Q: What is the target, and where does the binder sit?

A: It is bacterial 6-carboxy-5,6,7,8-tetrahydropterin synthase. The site spans strands, loops and helices, mixing hydrophobic and charged side chains.

Q: Here is the target: MYQVTREIQFCYGHRLLNYKGKCKNLHGHNGLAVITIESKQLDELGMVTDFSNIKAVVSQWIDDNLDHRMILSQEDPLLPVLKSAGEPVFVMNVNPTAESIAKLIFDFVDGAGFPVTKVTLWETASCFATYSKV

And the starting 65-residue minibinder: SEDAEFVARLARLMPIVREIVRDYEAGETSDPSLAAGLSEDDLEALENVLELRIWMFEERRRRRQ

Here is the predicted structure of the unmutated complex.
């Protein structure tokens, strides 16, 4: 089984509902999305098929939807405030934790037809969350 | 609640935030009167959100250079 990874950097702001200590403030991260795809076979050039396209497709989606945005739960009372002010936002149906954002990216990559097995989101150099196929 | 107070505070401040950020992204100086008359708590919240947005803008710009 061959595994290959692609790394995509983006930045975002967010807050979590009911988070003790910092649940009132928005805060931001330099996010690093690490995307793993797998194949049992290589192509005639010795590469995993579709690997060259994954960065362009996933980077464009991240750039359009997550990068430079405030990521908020649809239940966040700050959401209508930011929207009515014209703040660029991305809305999730769950708290936008590192875990849920990693799954969001995984689900996009999987739905785009790539054989993704794992997405890791690094929020800092030492803090990450991973969503993976069983 | 403290969160309801914070949300109401940002509702008043976000128009000021958006104008300052717009000016910064355009390379322009903001009108200093935009922050005139804000309480100490309002100024603290304003500064927090501005620092976040300006940091996001600068990080995106650095990645694209």
């Amino acid at each position: 089984m061959y595994q290959v990874t692609r790394e995509i950097q983006f930045c975002y702001g967010h807050r979590l509902l009911n988070y003790k200590g910092k649940c009132k403030n928005l805060h931001g991260h330099n996010g690093l999305a690490v995307i793993t795809i797998e194949s049992k076979q290589l192509d005639e050039l010795g590469m995993v098929t579709d690997f060259s396209n994954i960065k362009a497709v996933v980077s464009q989606w991240i750039d359009d939807n997550l990068d430079h945005r405030m990521i908020l739960s649809q239940e966040d009372p700050l959401l209508p405030v930011l929207k009515s002010a014209g703040e660029p936002v991305f809305v999730m149906n769950v708290n936008p934790t590192a875990e849920s954002i990693a799954k969001l990216i995984f689900d996009f990559v999987d739905g785009a037809g790539f054989p993704v097995t794992k997405v890791t989101l690094w929020e800092t150099a030492s803090c990450f969350a991973t969503y993976s196929k069983v | 609640s403290e969160d309801a107070e914070f949300v109401a505070r940002l509702a008043r401040l976000m128009p000021i935030v958006r104008e300052i950020v717009r000016d910064y992204e355009a390379g322009e100086t903001s009108d200093p009167s935009l922050a005139a008359g804000l309480s100490e708590d309002d100024l603290e919240a304003l500064e927090n959100v501005l620092e976040l947005r300006i940091w996001m803008f600068e990080e995106r710009r650095r990645r694209r250079q």

How do we know what a change does?

A: All structures and shifts in binding here are predictions, not measurements. Each mutant is built on the baseline, the best design so far, and compared with it. Residues are the binder's unless assigned to the target.

Q: If we make V7F+R18V+R53A, do we lose affinity?

A: Yes, predicted affinity falls sharply. In the baseline, V7 touches target P77 and L78, while R18 and R53 form salt bridges with target E87. Removing both charges may hurt, but the mutant cannot be placed reliably.

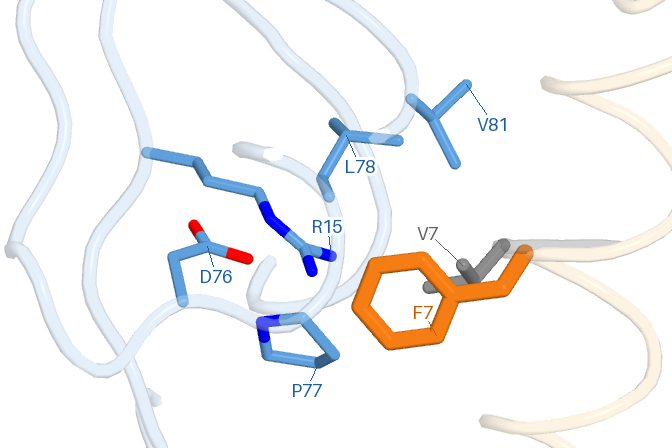
V7F overlaid on the baseline pose near target P77 and L78, with the old side chain gray, the new orange and target residues blue. Only one of the repeated predictions is pictured each time, with dashes for its possible hydrogen bonds; the text counts only contacts that most of the models share.

Q: Estimate whether L52P+R60Y improves, impairs, or maintains binding.

A: Likely impairs, severely. L52 rests against target L26, H27 and M70, and R60 pairs with target D67. No dependable complex emerges; proline plausibly disrupts the binder's second helix.

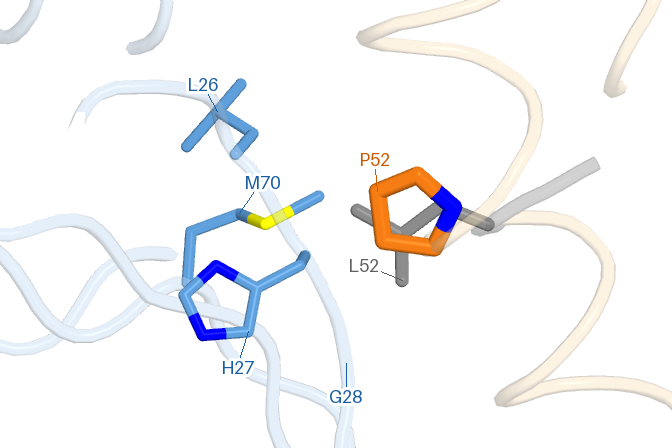
L52P beside target L26, H27 and M70.

Q: If we swap in D3P+R53A+M56Q, does the binder hold on any differently?

A: Yes, it is predicted to lose much of its hold. D3 and R53 normally pair with target R15 and E87, and M56 nestles among target Y12, H68 and M70. The mutant's placement is uncertain, and any of these changes could matter.

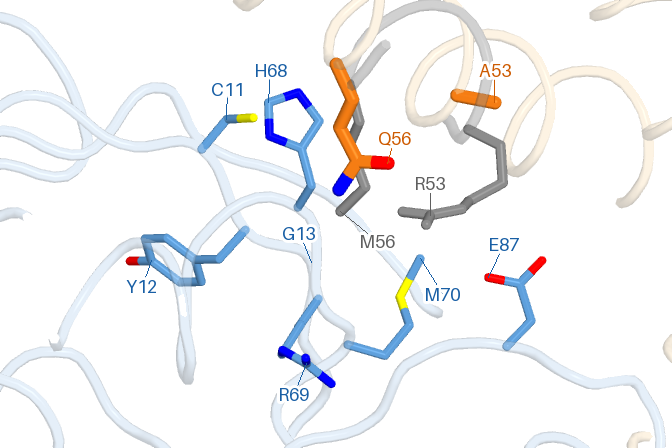
R53A+M56Q near target Y12, H68, M70 and E87.

Q: Does L10M+W55Q+R60N make this binder stickier?

A: No, far less sticky in the prediction. M10 still meets target L78, but Q55 only grazes the target's G28, H29 and N30, which tryptophan covers. N60 loses the bridge to target D67. Losing the broad ring may be costly.

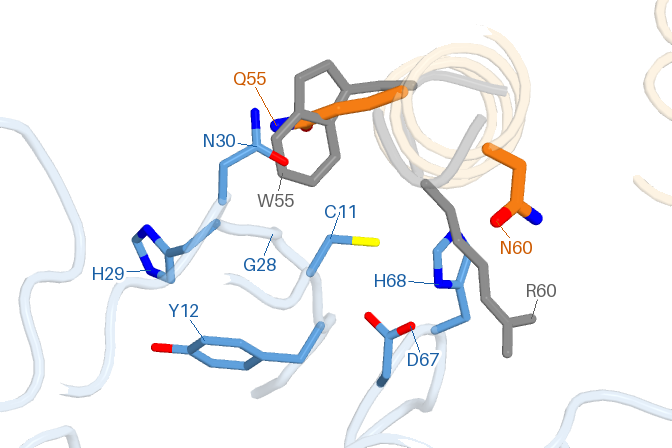
W55Q+R60N near target G28, H29, N30 and D67.

Q: Is V7T+R60V a stronger or weaker binder than the baseline?

A: Weaker, as modelled. T7 still touches target P77 and L78, though its hydroxyl may suit that greasy patch less. V60 keeps contact with target H68 but cannot pair with target D67.

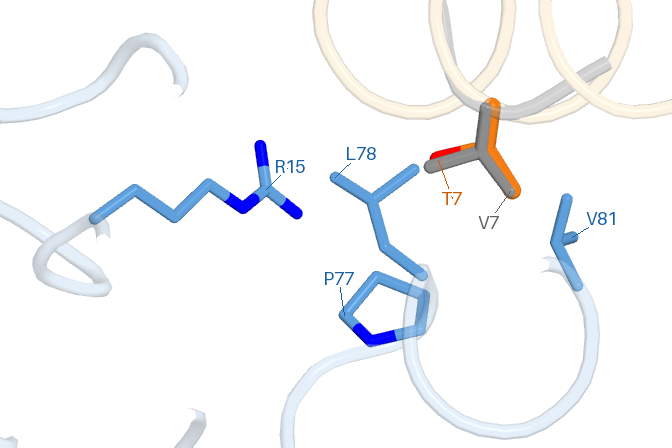
V7T beside target P77 and L78.

Q: Claim: L52N+R53Q+R63N binds better than the baseline. Agree or disagree?

A: Disagree; predicted binding is far worse, with no trustworthy placement. The changes remove a hydrophobic side chain at 52 and the charges that pair with target E87 and D67, all plausible costs.

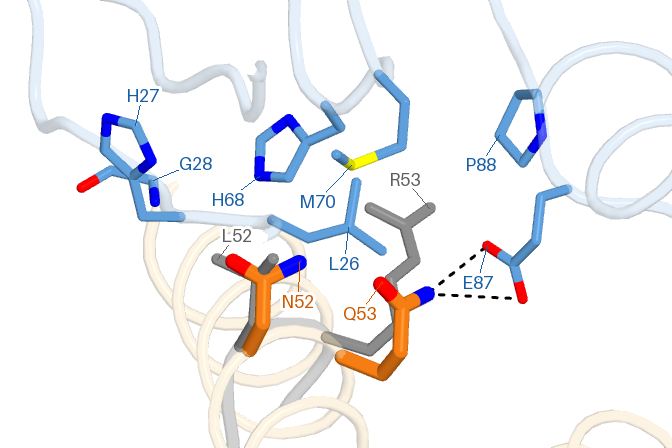
L52N+R53Q near target L26, M70 and E87.

Q: If we make V49Y+L52V, do we lose affinity?

A: No, we gain predicted affinity, and this becomes the baseline. V49 has no lasting contact, whereas Y49 reaches from the second helix to target L26, M70 and L82 and hydrogen-bonds to target E87. V52 keeps leucine's partners, while M14 loses target L82 and E87. Tyrosine's reach may explain the gain, though neither change is tested alone.

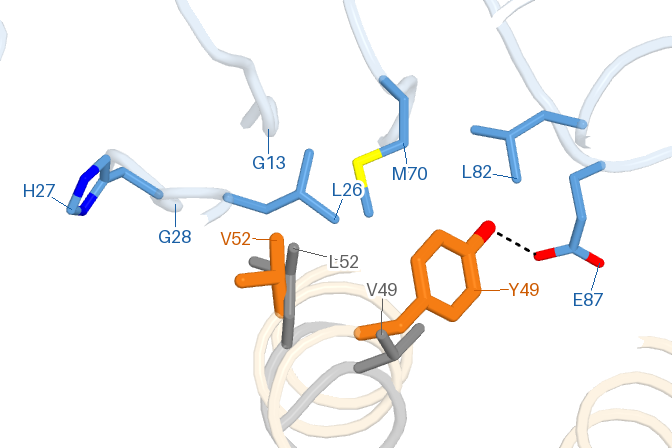
V49Y+L52V among target L26, M70, L82 and E87.

Q: Estimate whether V7I+R64K improves, impairs, or maintains binding.

A: Likely impairs, greatly. I7 retains target P77 and L78, while K64 loses arginine's salt bridge to target D63. These modest differences do not explain so large a drop.

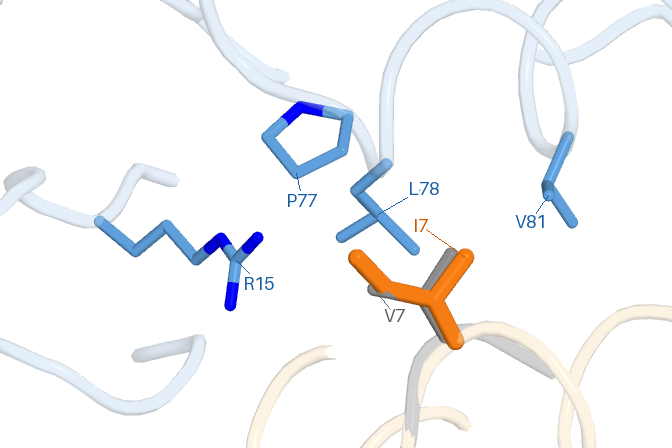
V7I beside target P77 and L78.

Q: With M14R+R53H+W55H swapped in, does the binder hold on differently?

A: Yes, its computed hold is far weaker, and its position unresolved. M14 ordinarily touches target A85, R53 pairs with target E87, and W55 covers the target's strands. Histidines, smaller and mostly neutral, may replace neither that charge nor that coverage.

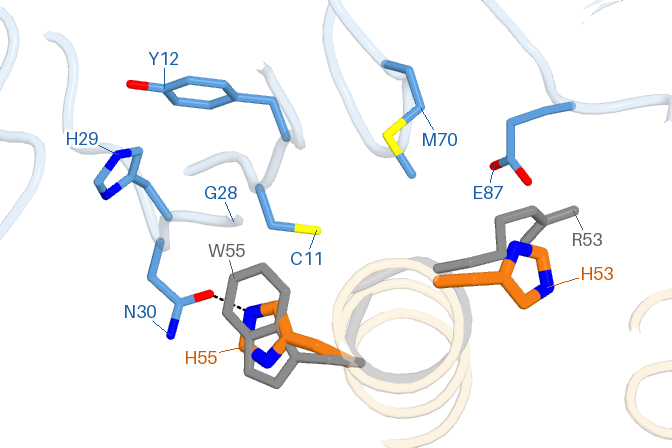
R53H+W55H near target C11, N30 and E87.

Q: Does L10F+R64M make it stickier?

A: No, it is predicted to be much less sticky. F10 still meets target L78, but M64 loses target D63, and D3 and A11 lose target R15 and V81. The bulkier ring might unsettle the first helix.

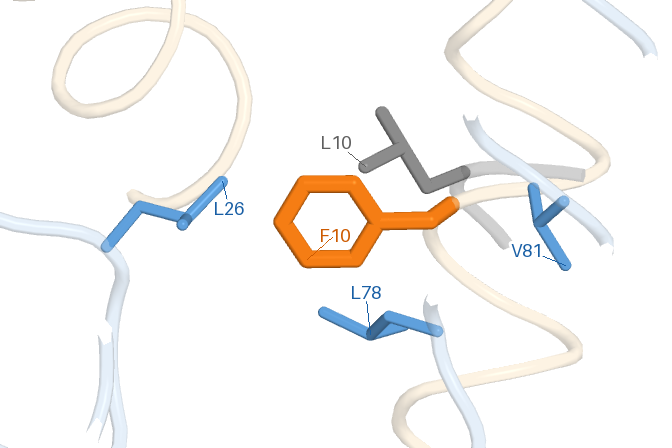
L10F near target L26, L78 and V81.

Q: Is Y49N+V52H stronger or weaker than the baseline?

A: Far weaker, by prediction, with no reliable pose. Both baseline residues lean on target L26 and M70, a hydrophobic surface that probably suits these polar replacements poorly.

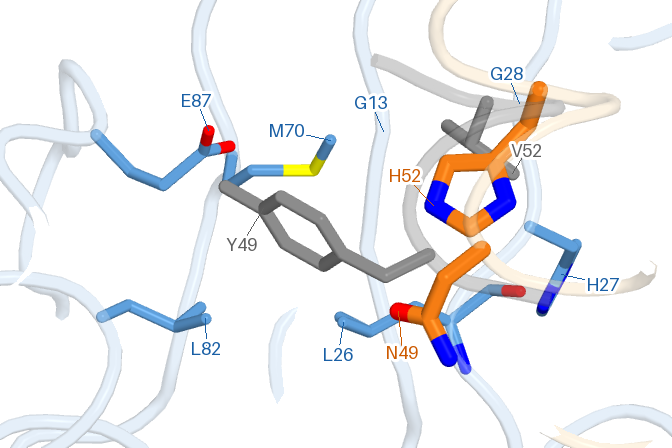
Y49N+V52H near target L26, M70 and L82.

Q: Claim: M14H+R60H is a better binder than the baseline. Agree or disagree?

A: Disagree; modelled binding is much worse. H14 loses target A85, and H60 touches target H68 without bridging to target D67. The binder shifts, bringing L13, I16 and I20 into contact, apparently without compensating.

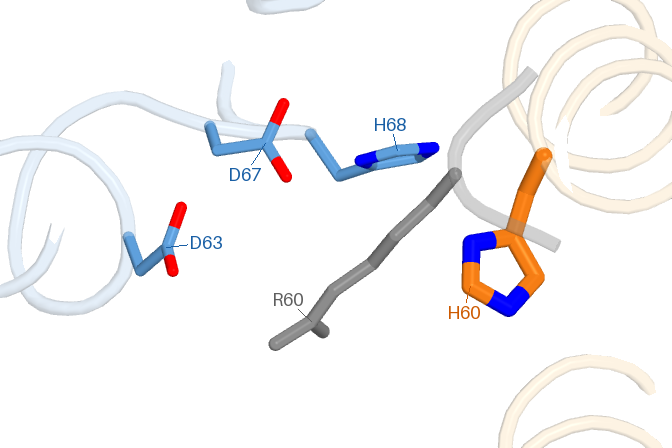
R60H near target D67 and H68.

Q: If we make E2D+R64D, do we lose affinity?

A: No, predicted affinity is about the same, and the baseline stays. E2 only brushes target C23 and K24, and neither new aspartate makes lasting contact. The bridge from R64 to target D63 therefore looks dispensable.

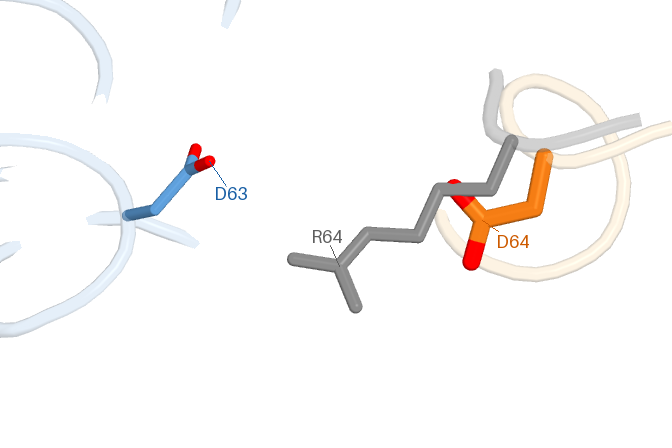
R64D near target D63.

Q: Estimate whether R53M+M56D improves, impairs, or maintains binding.

A: Likely impairs, heavily, leaving no credible pose. M53 cannot form a salt bridge with target E87, and D56 puts a charge where methionine fits against target Y12 and M70, probably an unfavorable exchange.

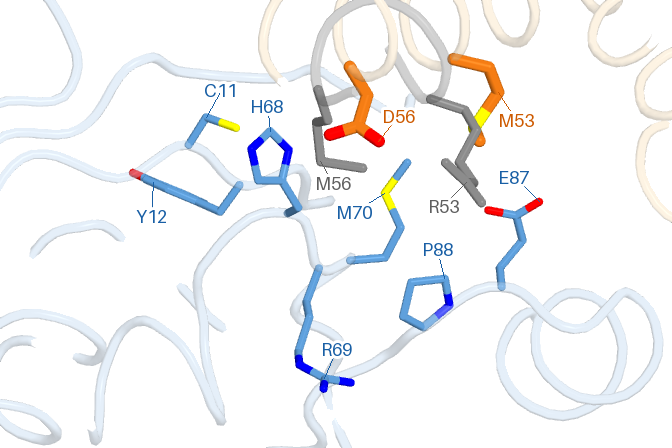
R53M+M56D near target Y12, M70 and E87.

Q: If we swap in A11F+R60K, does the hold change?

A: Yes, the predicted hold weakens greatly. A11 sits against target V81, but F11 has no stable contact and the binder shifts, suggesting crowding. K60, although positive, loses the bridge to target D67.

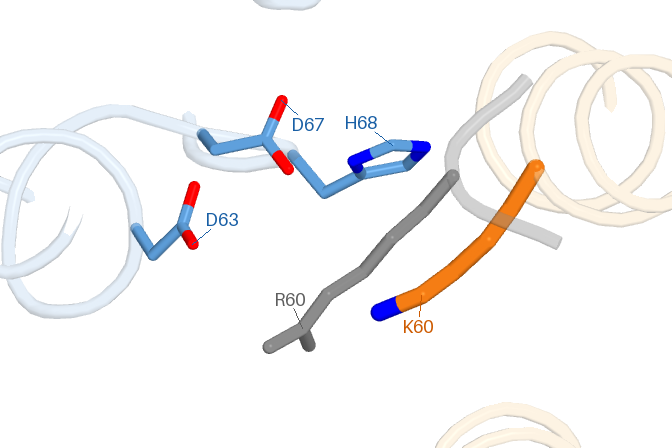
R60K near target D67 and H68.

Q: Does V7I+F57W+R60Y make the binder stickier?

A: Yes, stickier as predicted, making it the new baseline. I7 keeps target P77 and L78. W57 grazes target H68, where F57 has no steady contact, and Y60 lies against that histidine, giving up arginine's hydrogen bond to it and the bridge to target D67. Aromatic packing may help, but the contacts do not settle why. V7I and R60Y also appear in weaker mutants, so context seems to matter.

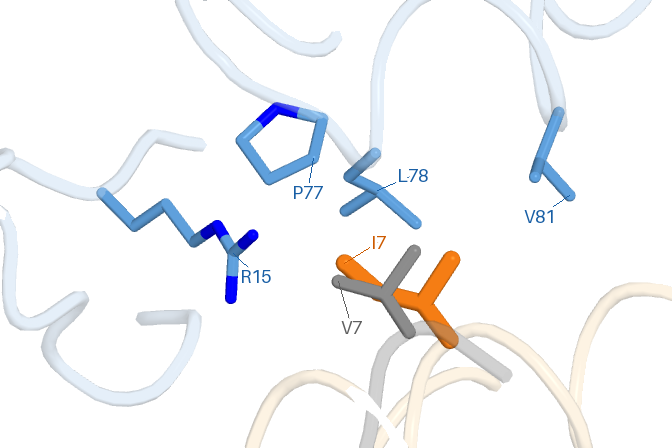
V7I near target P77, L78 and V81.

Q: Is M14I+V17H+Y60L stronger or weaker than this baseline?

A: Much weaker, as computed. In the baseline, M14 meets target A85, V17 skims target E87 and Y60 rests on target H68. Without a dependable mutant structure, the cause stays unclear.

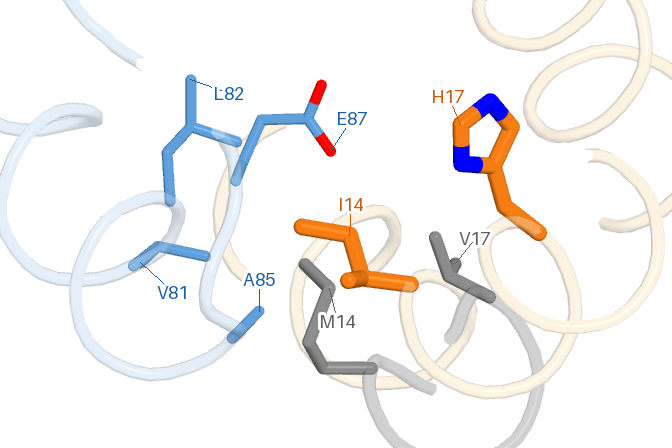
M14I+V17H near target A85 and E87.

Q: Claim: L43K+N48A binds better than the baseline. Agree or disagree?

A: Disagree; predicted binding is about equal, so the baseline stays. Neither second-helix position engages the target steadily, before or after.

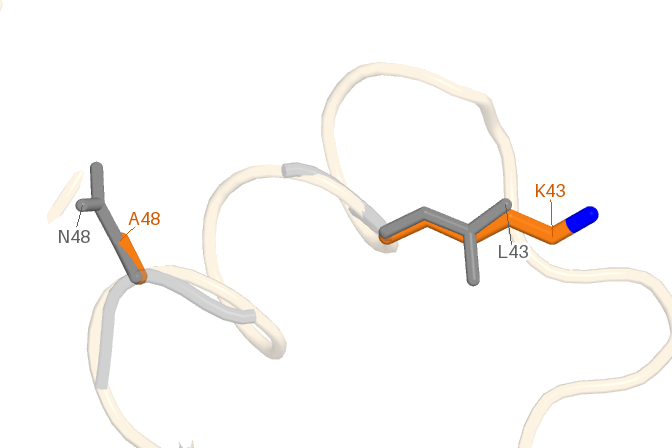
L43K+N48A, with no target residue close enough to draw.

Q: Which design is best overall?

A: The one carrying V7I+V49Y+L52V+F57W+R60Y, predicted to bind far better than the start: SEDAEFIARLARLMPIVREIVRDYEAGETSDPSLAAGLSEDDLEALENYLEVRIWMWEEYRRRRQ

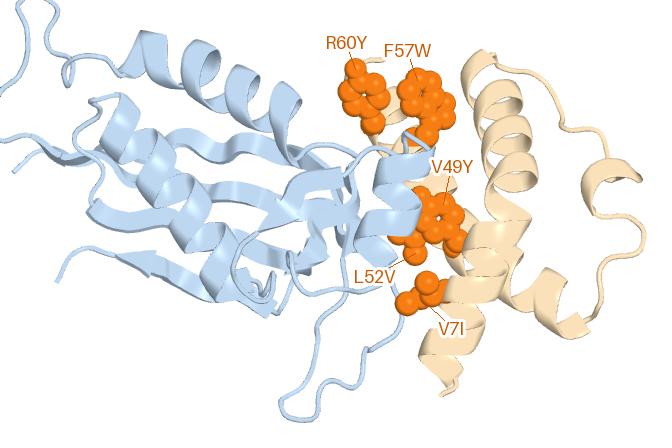
The final complex, with the target pale blue, the binder pale orange and changed side chains as orange spheres.

Q: What does this target want from a binder?

A: The predictions favor a hydrophobic, aromatic face on the second helix: Y49 and V52 against target L26 and M70, W55 across the target's strands, and M56 and Y60 by target H68. On the first helix, they favor nonpolar I7, small A11 and M14 along the target's P77 to A85 stretch. Complementary charges surround these, with R18 and R53 at target E87, R63 at target D67, and D3 at target R15. Positions 2, 43, 48 and 64 tolerate some substitution.

They discourage proline in the second helix, polar replacements at 52 and 56, smaller polar residues at 49 and 55, bulk at 11, and losing R53. Every mutant combines changes, so each single-position preference remains an inference.